The target is a bacterial toxin of the RelE/ParE family, from a type II toxin-antitoxin system.

Target sequence: MRKLMTKHFVKWDSKQKIPIDDLETALEEVGSGIYEANLGGHIYKKRIRFAGQGKSGSGRTIVCYKKGSRIIFIHGFSKNEKSNLSPKELFVFKELAKILLSFSESEIDIAVQNGDLKEVAT

Starting nanobody, numbered sequentially along the chain: QLQLVESGGGLVQAGGSMRLSCAASRNIDEYLMGWHRQAPGKQRELVAKILLEFAYYADSVKGRFTISRDNTKNTVYLQMNSLKVEDTAVYYCAARDFEDDKEYWGQGTQVTVSS

Predicted structure:
Amino acid sequence: MRKLMTKHFVKWDSKQKIPIDDLETALEEVGSGIYEANLGGHIYKKRIRFAGQGKSGSGRTIVCYKKGSRIIFIHGFSKNEKSNLSPKELFVFKELAKILLSFSESEIDIAVQNGDLKEVAT
Amino acid sequence: QLQLVESGGGLVQAGGSMRLSCAASRNIDEYLMGWHRQAPGKQRELVAKILLEFAYYADSVKGRFTISRDNTKNTVYLQMNSLKVEDTAVYYCAARDFEDDKEYWGQGTQVTVSS
């Protein structure tokens, strides 16, 4: 199962600096049914707790996932932000999930090559 | 209300290229934008859609058509390459706004591909 993140999420994580192993573990947990909320439309709230380089933290995220497909971080919340999605945000993320989960493997490869998606590991 | 105006259609020979434009009357950054087409005697079908930086294409146009947008001009484009006679249709620009659960449609522009 491919583990990916959007460039929007990568930019958010550049401020959080979540260790790659914790990002990968969070996606594996979602795939195993471990998450804070199922929002419908193949999107999930996932909290990542991490301790790295002598400090601890947590990240609140949205993941899109469909069994037998791929799993993708699509959003990260700021520390002061409520993790409740507005109706507009929920619409946008559900529609985005439909598009991303419909991609062929070659379409994913192109998105990675042009920087719209990034592999979580390797 | 959001208004959509298509342009750029016309007659083109098979194997040729054409670019359609869809001008929106206001900001479209957070709309799900798309192109549909309807050939004579057929139902309207999705050709492509774009949300943020991600695009989806119908199998019949993958690799030949590219949807894009310029948010500074509130405009969505459809670049059509390697055109086939089967691509002959009226092409419609569409936008979906979640707040109204409402779809907005342009008037359509004719694309005719001759052999």
């Amino acid at each position: 199962m491919r583990k990916l993140m959007t460039k929007h999420f990568v930019k958010w994580d550049s401020k959080q600096k979540i260790p790659i192993d914790d990002l990968e573990t969070a996606l594996e947990e979602v795939g195993s049914g471990i998450y804070e909320a199922n929002l419908g439309g193949h999107i999930y709230k996932k909290r990542i707790r991490f301790a790295g380089q002598g400090k601890s933290g947590s990240g609140r995220t949205i993941v899109c996932y469909k069994k037998g497909s791929r799993i993708i971080f699509i959003h990260g919340f700021s520390k002061n932000e409520k993790s409740n999605l507005s109706p507009k945000e929920l619409f946008v993320f559900k529609e985005l999930a439909k598009i991303l989960l419909s991609f062929s493997e070659s379409e994913i490869d192109i998105a990675v090559q042009n920087g719209d998606l990034k592999e979580v590991a390797t | 209300q959001l208004q959509l105006v298509e342009s750029g259609g016309g007659l083109v020979q098979a194997g040729g290229s054409m670019r359609l434009s869809c001008a929106a009357s206001r900001n479209i950054d957070e709309y799900l934008m798309g192109w549909h087409r309807q050939a004579p005697g057929k139902q309207r079908e999705l050709v492509a859609k774009i949300l943020l930086e991600f695009a989806y294409y119908a199998d019949s146009v993958k690799g030949r058509f590219t949807i894009s947008r310029d948010n500074t001009k509130n405009t969505v484009y459809l670049q059509m390459n390697s055109l086939k006679v089967e691509d002959t249709a009226v092409y419609y620009c569409a936008a979906r706004d979640f707040e109204d659960d409402k779809e907005y449609w342009g008037q359509g522009t004719q694309v005719t591909v001759s052999s």

All structures and substitution effects here come from computer predictions of the interface, not from measurements.

The first variant combines L51->F, F54->I and Y56->L in the binder's CDR2, and predicted affinity falls sharply. In the parent sequence, L51 rests on the target's helical residues V92, E95 and L96, while Y56 touches target S102. Binder F54 nestles among target T6, L96, L100, F103, D116 and L117. The variant has no reliable modelled pose. Reshaping side chains on this largely hydrophobic surface may spoil the fit, but no one substitution can be blamed.

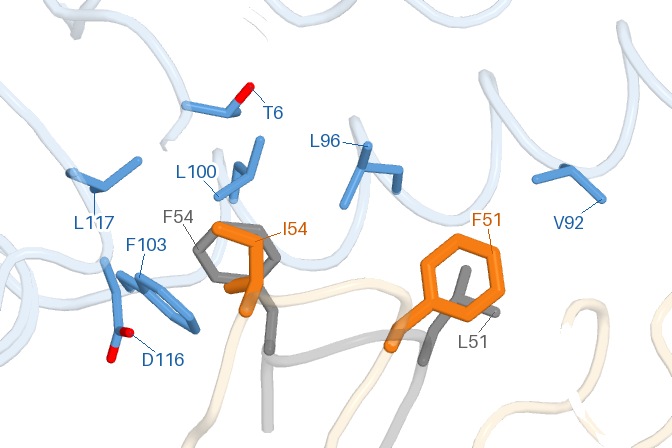
Binder substitutions F54->I and L51->F, with old side chains in gray, new ones in orange, and target residues including V92, L96, L100 and F103 in blue. Dashes in these pictures mark polar contacts in a single prediction; the text counts only contacts that most of the models share.

Pairing L51->Y with the CDR3 substitutions R96->T and F98->Y makes predicted binding much weaker. In the parent sequence, binder R96 and F98 both lie against target F91, and F98 also reaches target P87 and K88. The variant cannot be placed with confidence, so the loss could arise at this patch, at binder position 51, or at both.

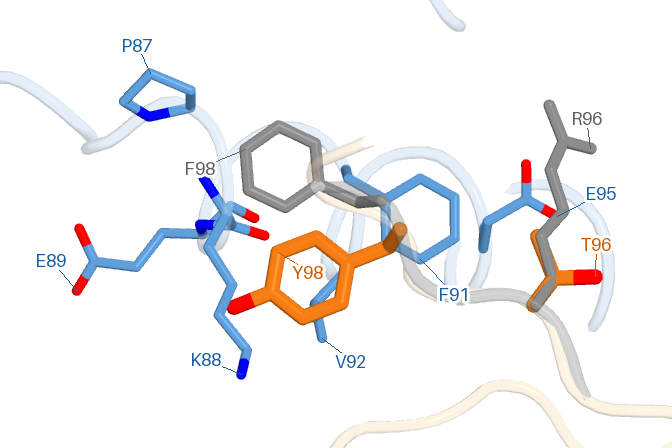
F98->Y and R96->T, overlaid on the parent sequence's pose, near target P87, K88, F91 and E95.

A variant with L52->P, F54->Y and E99->A scores far below the parent sequence. Binder L52 originally just grazes target V92 and L96, and binder E99 has no consistent partner. No dependable pose emerges to explain the result. Proline restricts the backbone and could distort CDR2, though its effect is not isolated here.

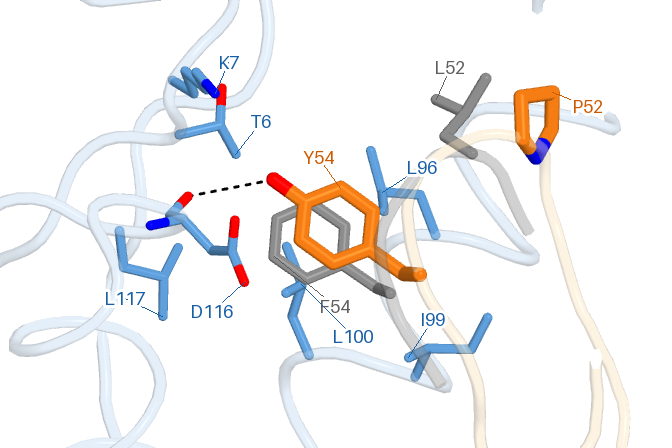
F54->Y and L52->P beside target T6, K7, L96, L100 and D116.

On its own, F98->L causes a large decrease in predicted affinity. The binder's phenylalanine covers target P87, K88 and F91, whereas the leucine variant has no well-defined placement. This parent sequence seems to depend on the broad ring to hold CDR3 against the target.

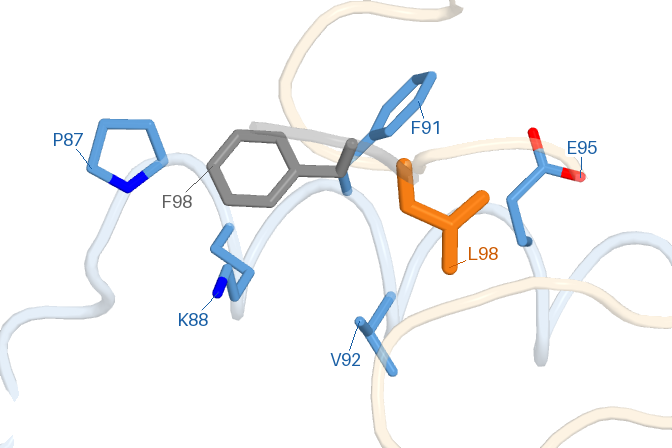
F98->L with target P87, K88, F91, V92 and E95.

The substitution F54->N is expected to reduce affinity greatly. It replaces the ring lying against target L96, L100, F103 and L117 with a small polar amide, and the modelled complex becomes uncertain. Asparagine probably fills too little of this pocket and is costly to remove from water.

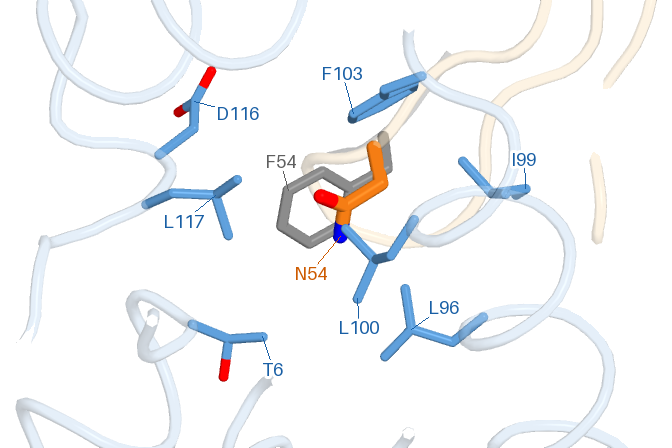
F54->N among target T6, L96, L100, F103 and L117.

With F54->Y, F98->L and E99->A together, predicted binding is weaker. Binder Y54 keeps the pocket contacts and adds hydrogen bonds to the backbone of target K7 and D116. Binder L98 touches target F91 and V92 but gives up P87 and K88, the latter only brushed by binder A99. A salt bridge also appears between binder R96 and target E95. The decline is smaller than with F98->L alone, suggesting that one or both accompanying substitutions partly compensate.

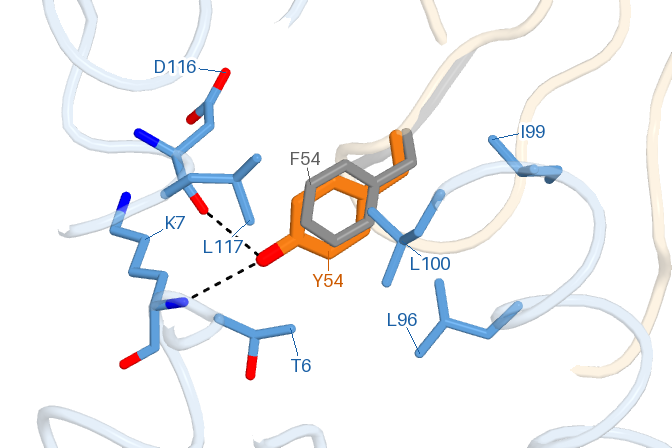
F54->Y with target T6, K7, L96, L100 and D116.

Predicted affinity drops steeply with L32->W in CDR1. The binder's leucine sits against target E95, and no trustworthy pose is found with tryptophan. The much larger indole may simply lack room beside the target helix.

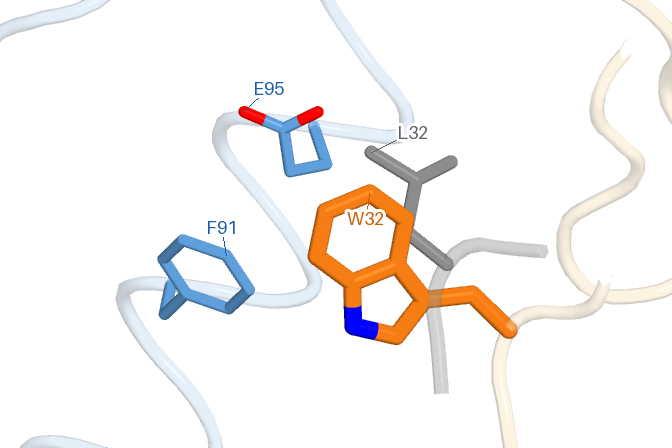
L32->W next to target F91 and E95.

The L52->Y variant scores below the parent sequence. Tyrosine makes firmer contact with target V92 than leucine does, but binder E30 loses its salt bridge to target K88, and binder F98 trades target P87 for V92. The added bulk may shift the binder enough to cost more elsewhere than it gains locally.

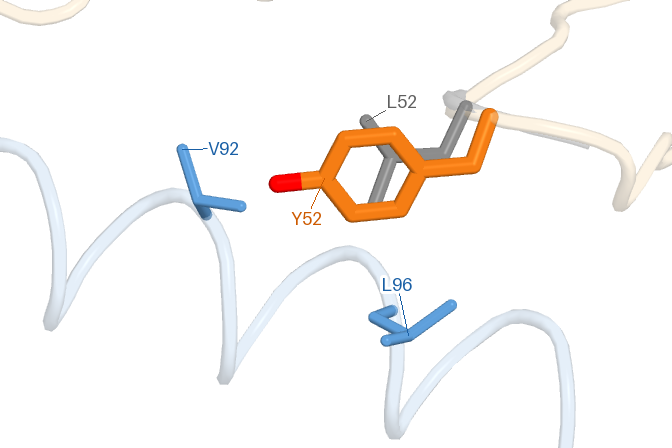
L52->Y alongside target V92 and L96.

With Y56->Q, predicted affinity rises substantially. Where tyrosine merely leans on target S102, glutamine forms a hydrogen bond with it, and binder L32 gains contact with target F91. A slimmer, flexible amide plausibly suits this polar spot better than an aromatic ring and lets the rest of the interface settle. This variant becomes the parent sequence.

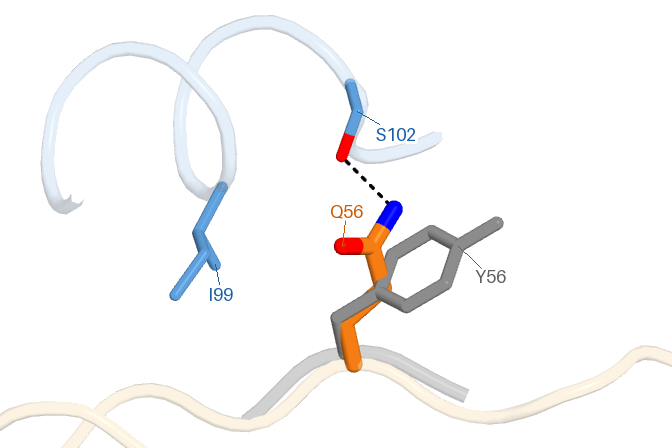
Y56->Q near target I99 and S102.

Introducing E30->D, L52->F and R96->Q decreases predicted affinity. Binder D30 still touches target K88, and binder F52 sits more fully on target V92 and L96. Binder R96, which forms a salt bridge with target E95 in the current parent sequence, gives way to a glutamine resting on target F91. The lost charge pair, the shorter acid or the bulkier ring could each contribute, and their effects cannot be separated.

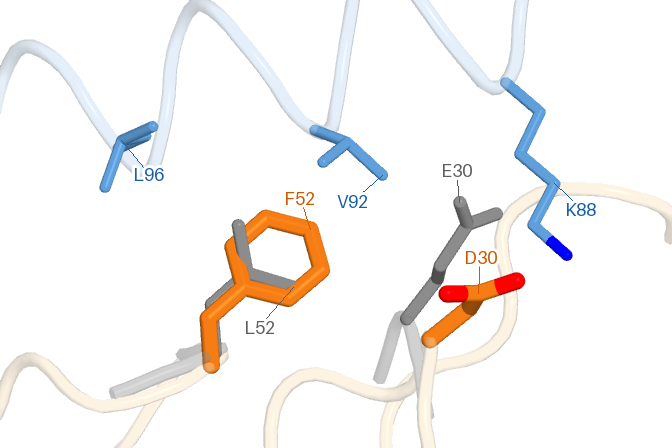
E30->D and L52->F with target K88, V92 and L96.

The combination of F54->Y, R96->Q and D101->Q is expected to enhance affinity. Binder Y54 preserves the pocket contacts while hydrogen bonding to the backbone of target K7 and D116. Binder Q96 and Q101 both lie against target F91, whereas D101 had no stable contact. The salt bridge to target E95 passes from binder R96 to binder K49, which also touches target I99.

In exchange, binder Q56 keeps only packing contact with target S102, binder L32 leaves target F91, and binder F98 leaves target P87. Neutral side chains may suit the surroundings of the F91 ring better than charged ones, but the gain belongs to the combination. All three substitutions are carried into the new parent sequence.

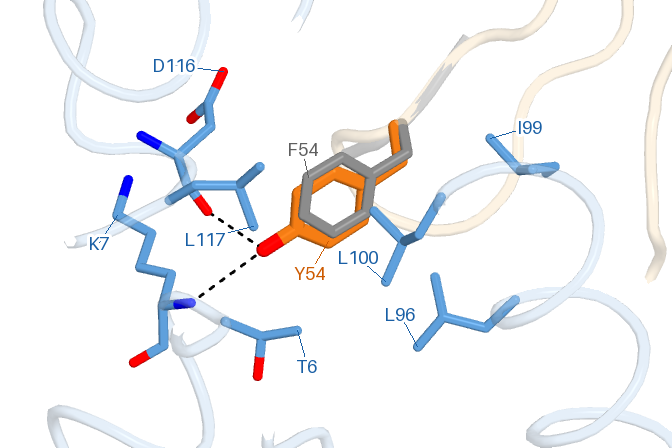
F54->Y amid target T6, K7, L96, D116 and L117.

In this background, F98->L leaves predicted affinity about the same. Leucine reaches target K88, F91 and V92 just as phenylalanine does. Binder E99 gains contact with target K88, while binder K49 loses contact with target I99. The same substitution was very costly in the starting nanobody, so the revised interface appears less reliant on this ring. The parent sequence keeps F98.

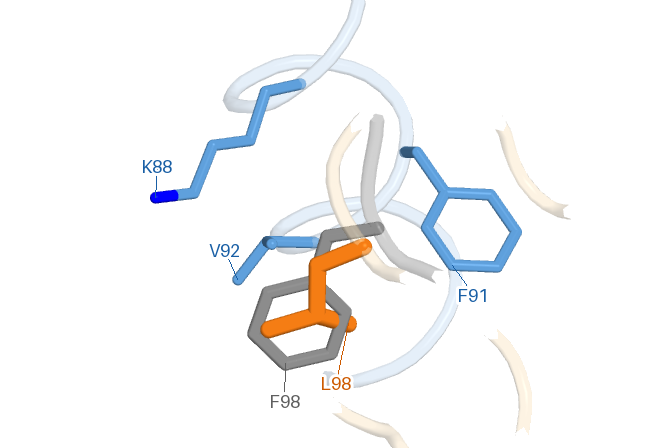
F98->L beside target K88, F91 and V92.

The Q96->V variant scores roughly level with the parent sequence and is not adopted. Both side chains rest on target F91, which suggests that binder position 96 now supplies simple packing and has no particular need for an amide.

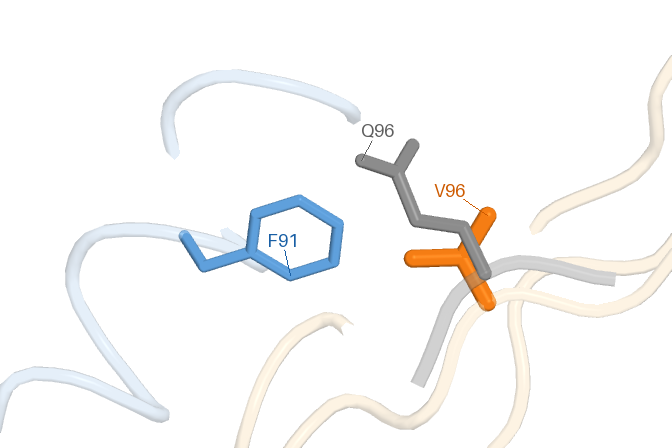
Q96->V and target F91.

Predicted binding is essentially unchanged by L32->K. The new lysine turns a packing contact with target E95 into a salt bridge, but binder K49 loses its own bridge to that glutamate. One charge pair apparently replaces another without net benefit, and the binder retains L32.

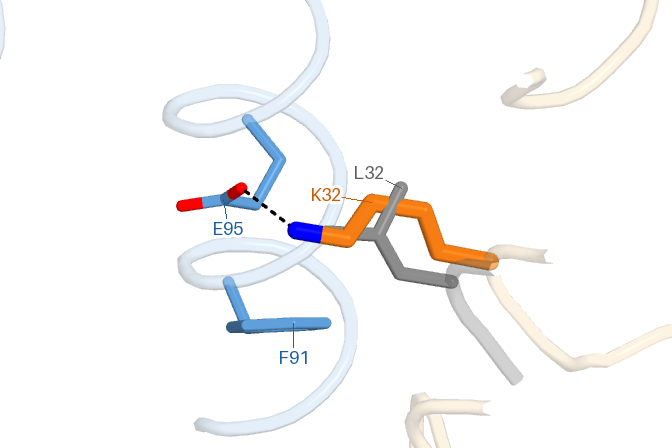
L32->K near target F91 and E95.

The reversion Y54->F has little effect on predicted affinity. Phenylalanine occupies the same pocket without the hydrogen bonds to target K7 and D116, and binder Q56 loses contact with target S102. The ring therefore seems to matter more than the hydroxyl, and the earlier three-part gain probably owes more to its CDR3 substitutions. Y54 stays in the parent sequence.

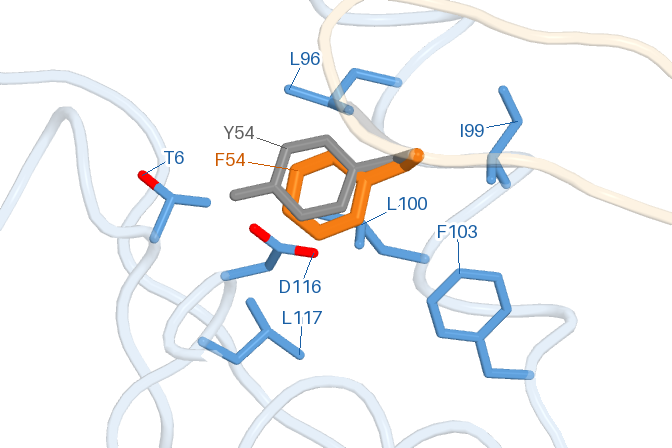
Y54->F among target T6, L96, L100, F103 and D116.

When Y54->F, Q56->Y and Q101->D are made together, predicted binding is far weaker. In the parent sequence, Q56 touches target I99 and S102, and Q101 touches target F91. The variant has no convincing pose to compare. Since Y54->F alone is tolerated, losing one or both glutamines is the likelier cause, consistent with the earlier benefit of Y56->Q.

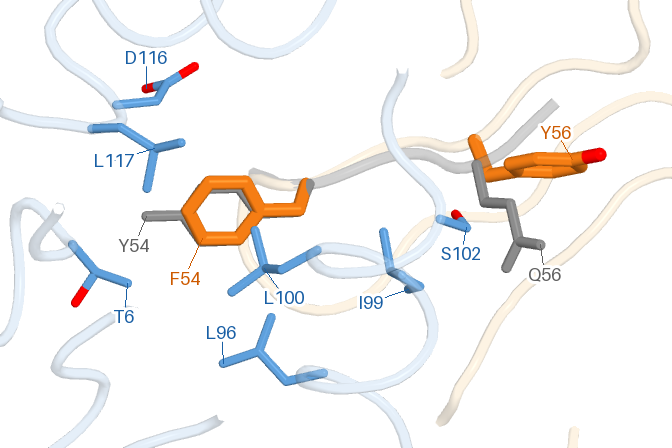
Y54->F and Q56->Y with target L96, I99, L100, S102 and D116.

A variant carrying L51->I, Y54->N and F98->L scores far below the parent sequence. Binder L51 spans target V92, E95, L96 and I99, but isoleucine reaches only V92. Binder N54 retains only target L96 from the pocket, and neighbouring binder E53 loses contact with target K7 and D116. Binder L98 preserves its position's contacts and was tolerated alone in this parent sequence, so the loss most plausibly comes from poorer CDR2 packing.

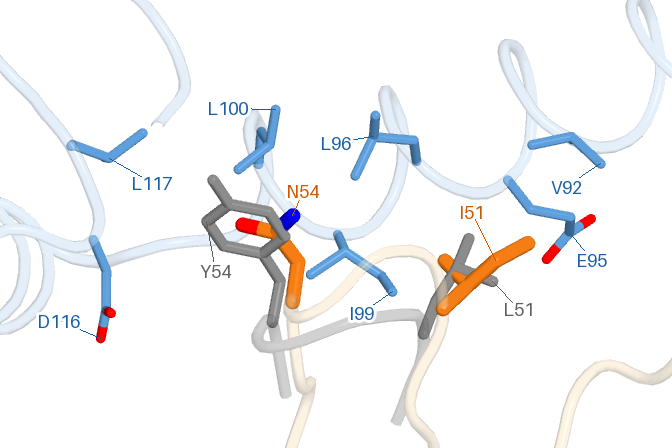
Y54->N and L51->I beside target V92, E95, L96, I99 and D116.

The best design overall carries F54->Y, Y56->Q, R96->Q and D101->Q, and its predicted binding is much stronger than that of the starting nanobody, with a confidently modelled interface.

Final sequence: QLQLVESGGGLVQAGGSMRLSCAASRNIDEYLMGWHRQAPGKQRELVAKILLEYAQYADSVKGRFTISRDNTKNTVYLQMNSLKVEDTAVYYCAAQDFEDQKEYWGQGTQVTVSS

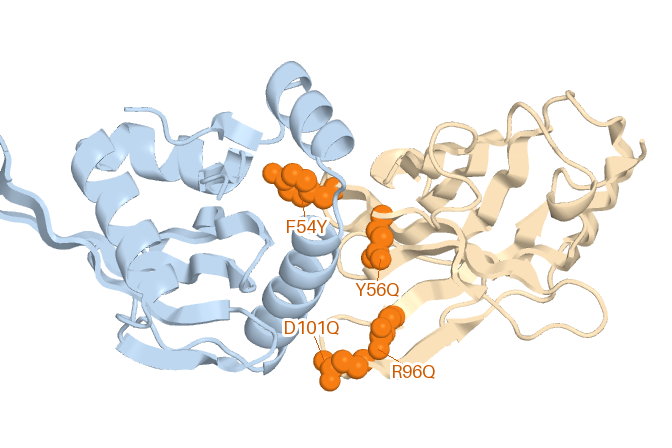
The whole final complex, with the target in pale blue, the binder in pale orange and side chains that differ from the start as orange spheres.

Against this target, the predictions favor a binder that covers the helical surface from target K88 to S102 and places an aromatic ring in the pocket lined by target L96, L100, F103 and L117. Binder position 54 supplies that ring, with phenylalanine and tyrosine serving about equally. Leucine at binder position 51 spreads across the adjoining helix, although its replacements were tested only in combinations. Glutamine in place of tyrosine at binder position 56, facing target I99 and S102, gives the clearest individual gain.

Around target F91, the predictions favor uncharged binder side chains: glutamine or valine at 96, glutamine at 101, and phenylalanine at 98, where leucine is an equal substitute only in the improved interface. Salt bridges complete the modelled site, joining binder E30, K49 and K62 to target K88, E95 and E107, respectively. A second lysine near target E95 brings no evident benefit.

In the binder, the predictions argue against a small polar residue at 54, tryptophan at 32, and tyrosine at 52 or 56. Proline and phenylalanine at 52 also warrant caution, having appeared only in combinations with lower predicted affinity.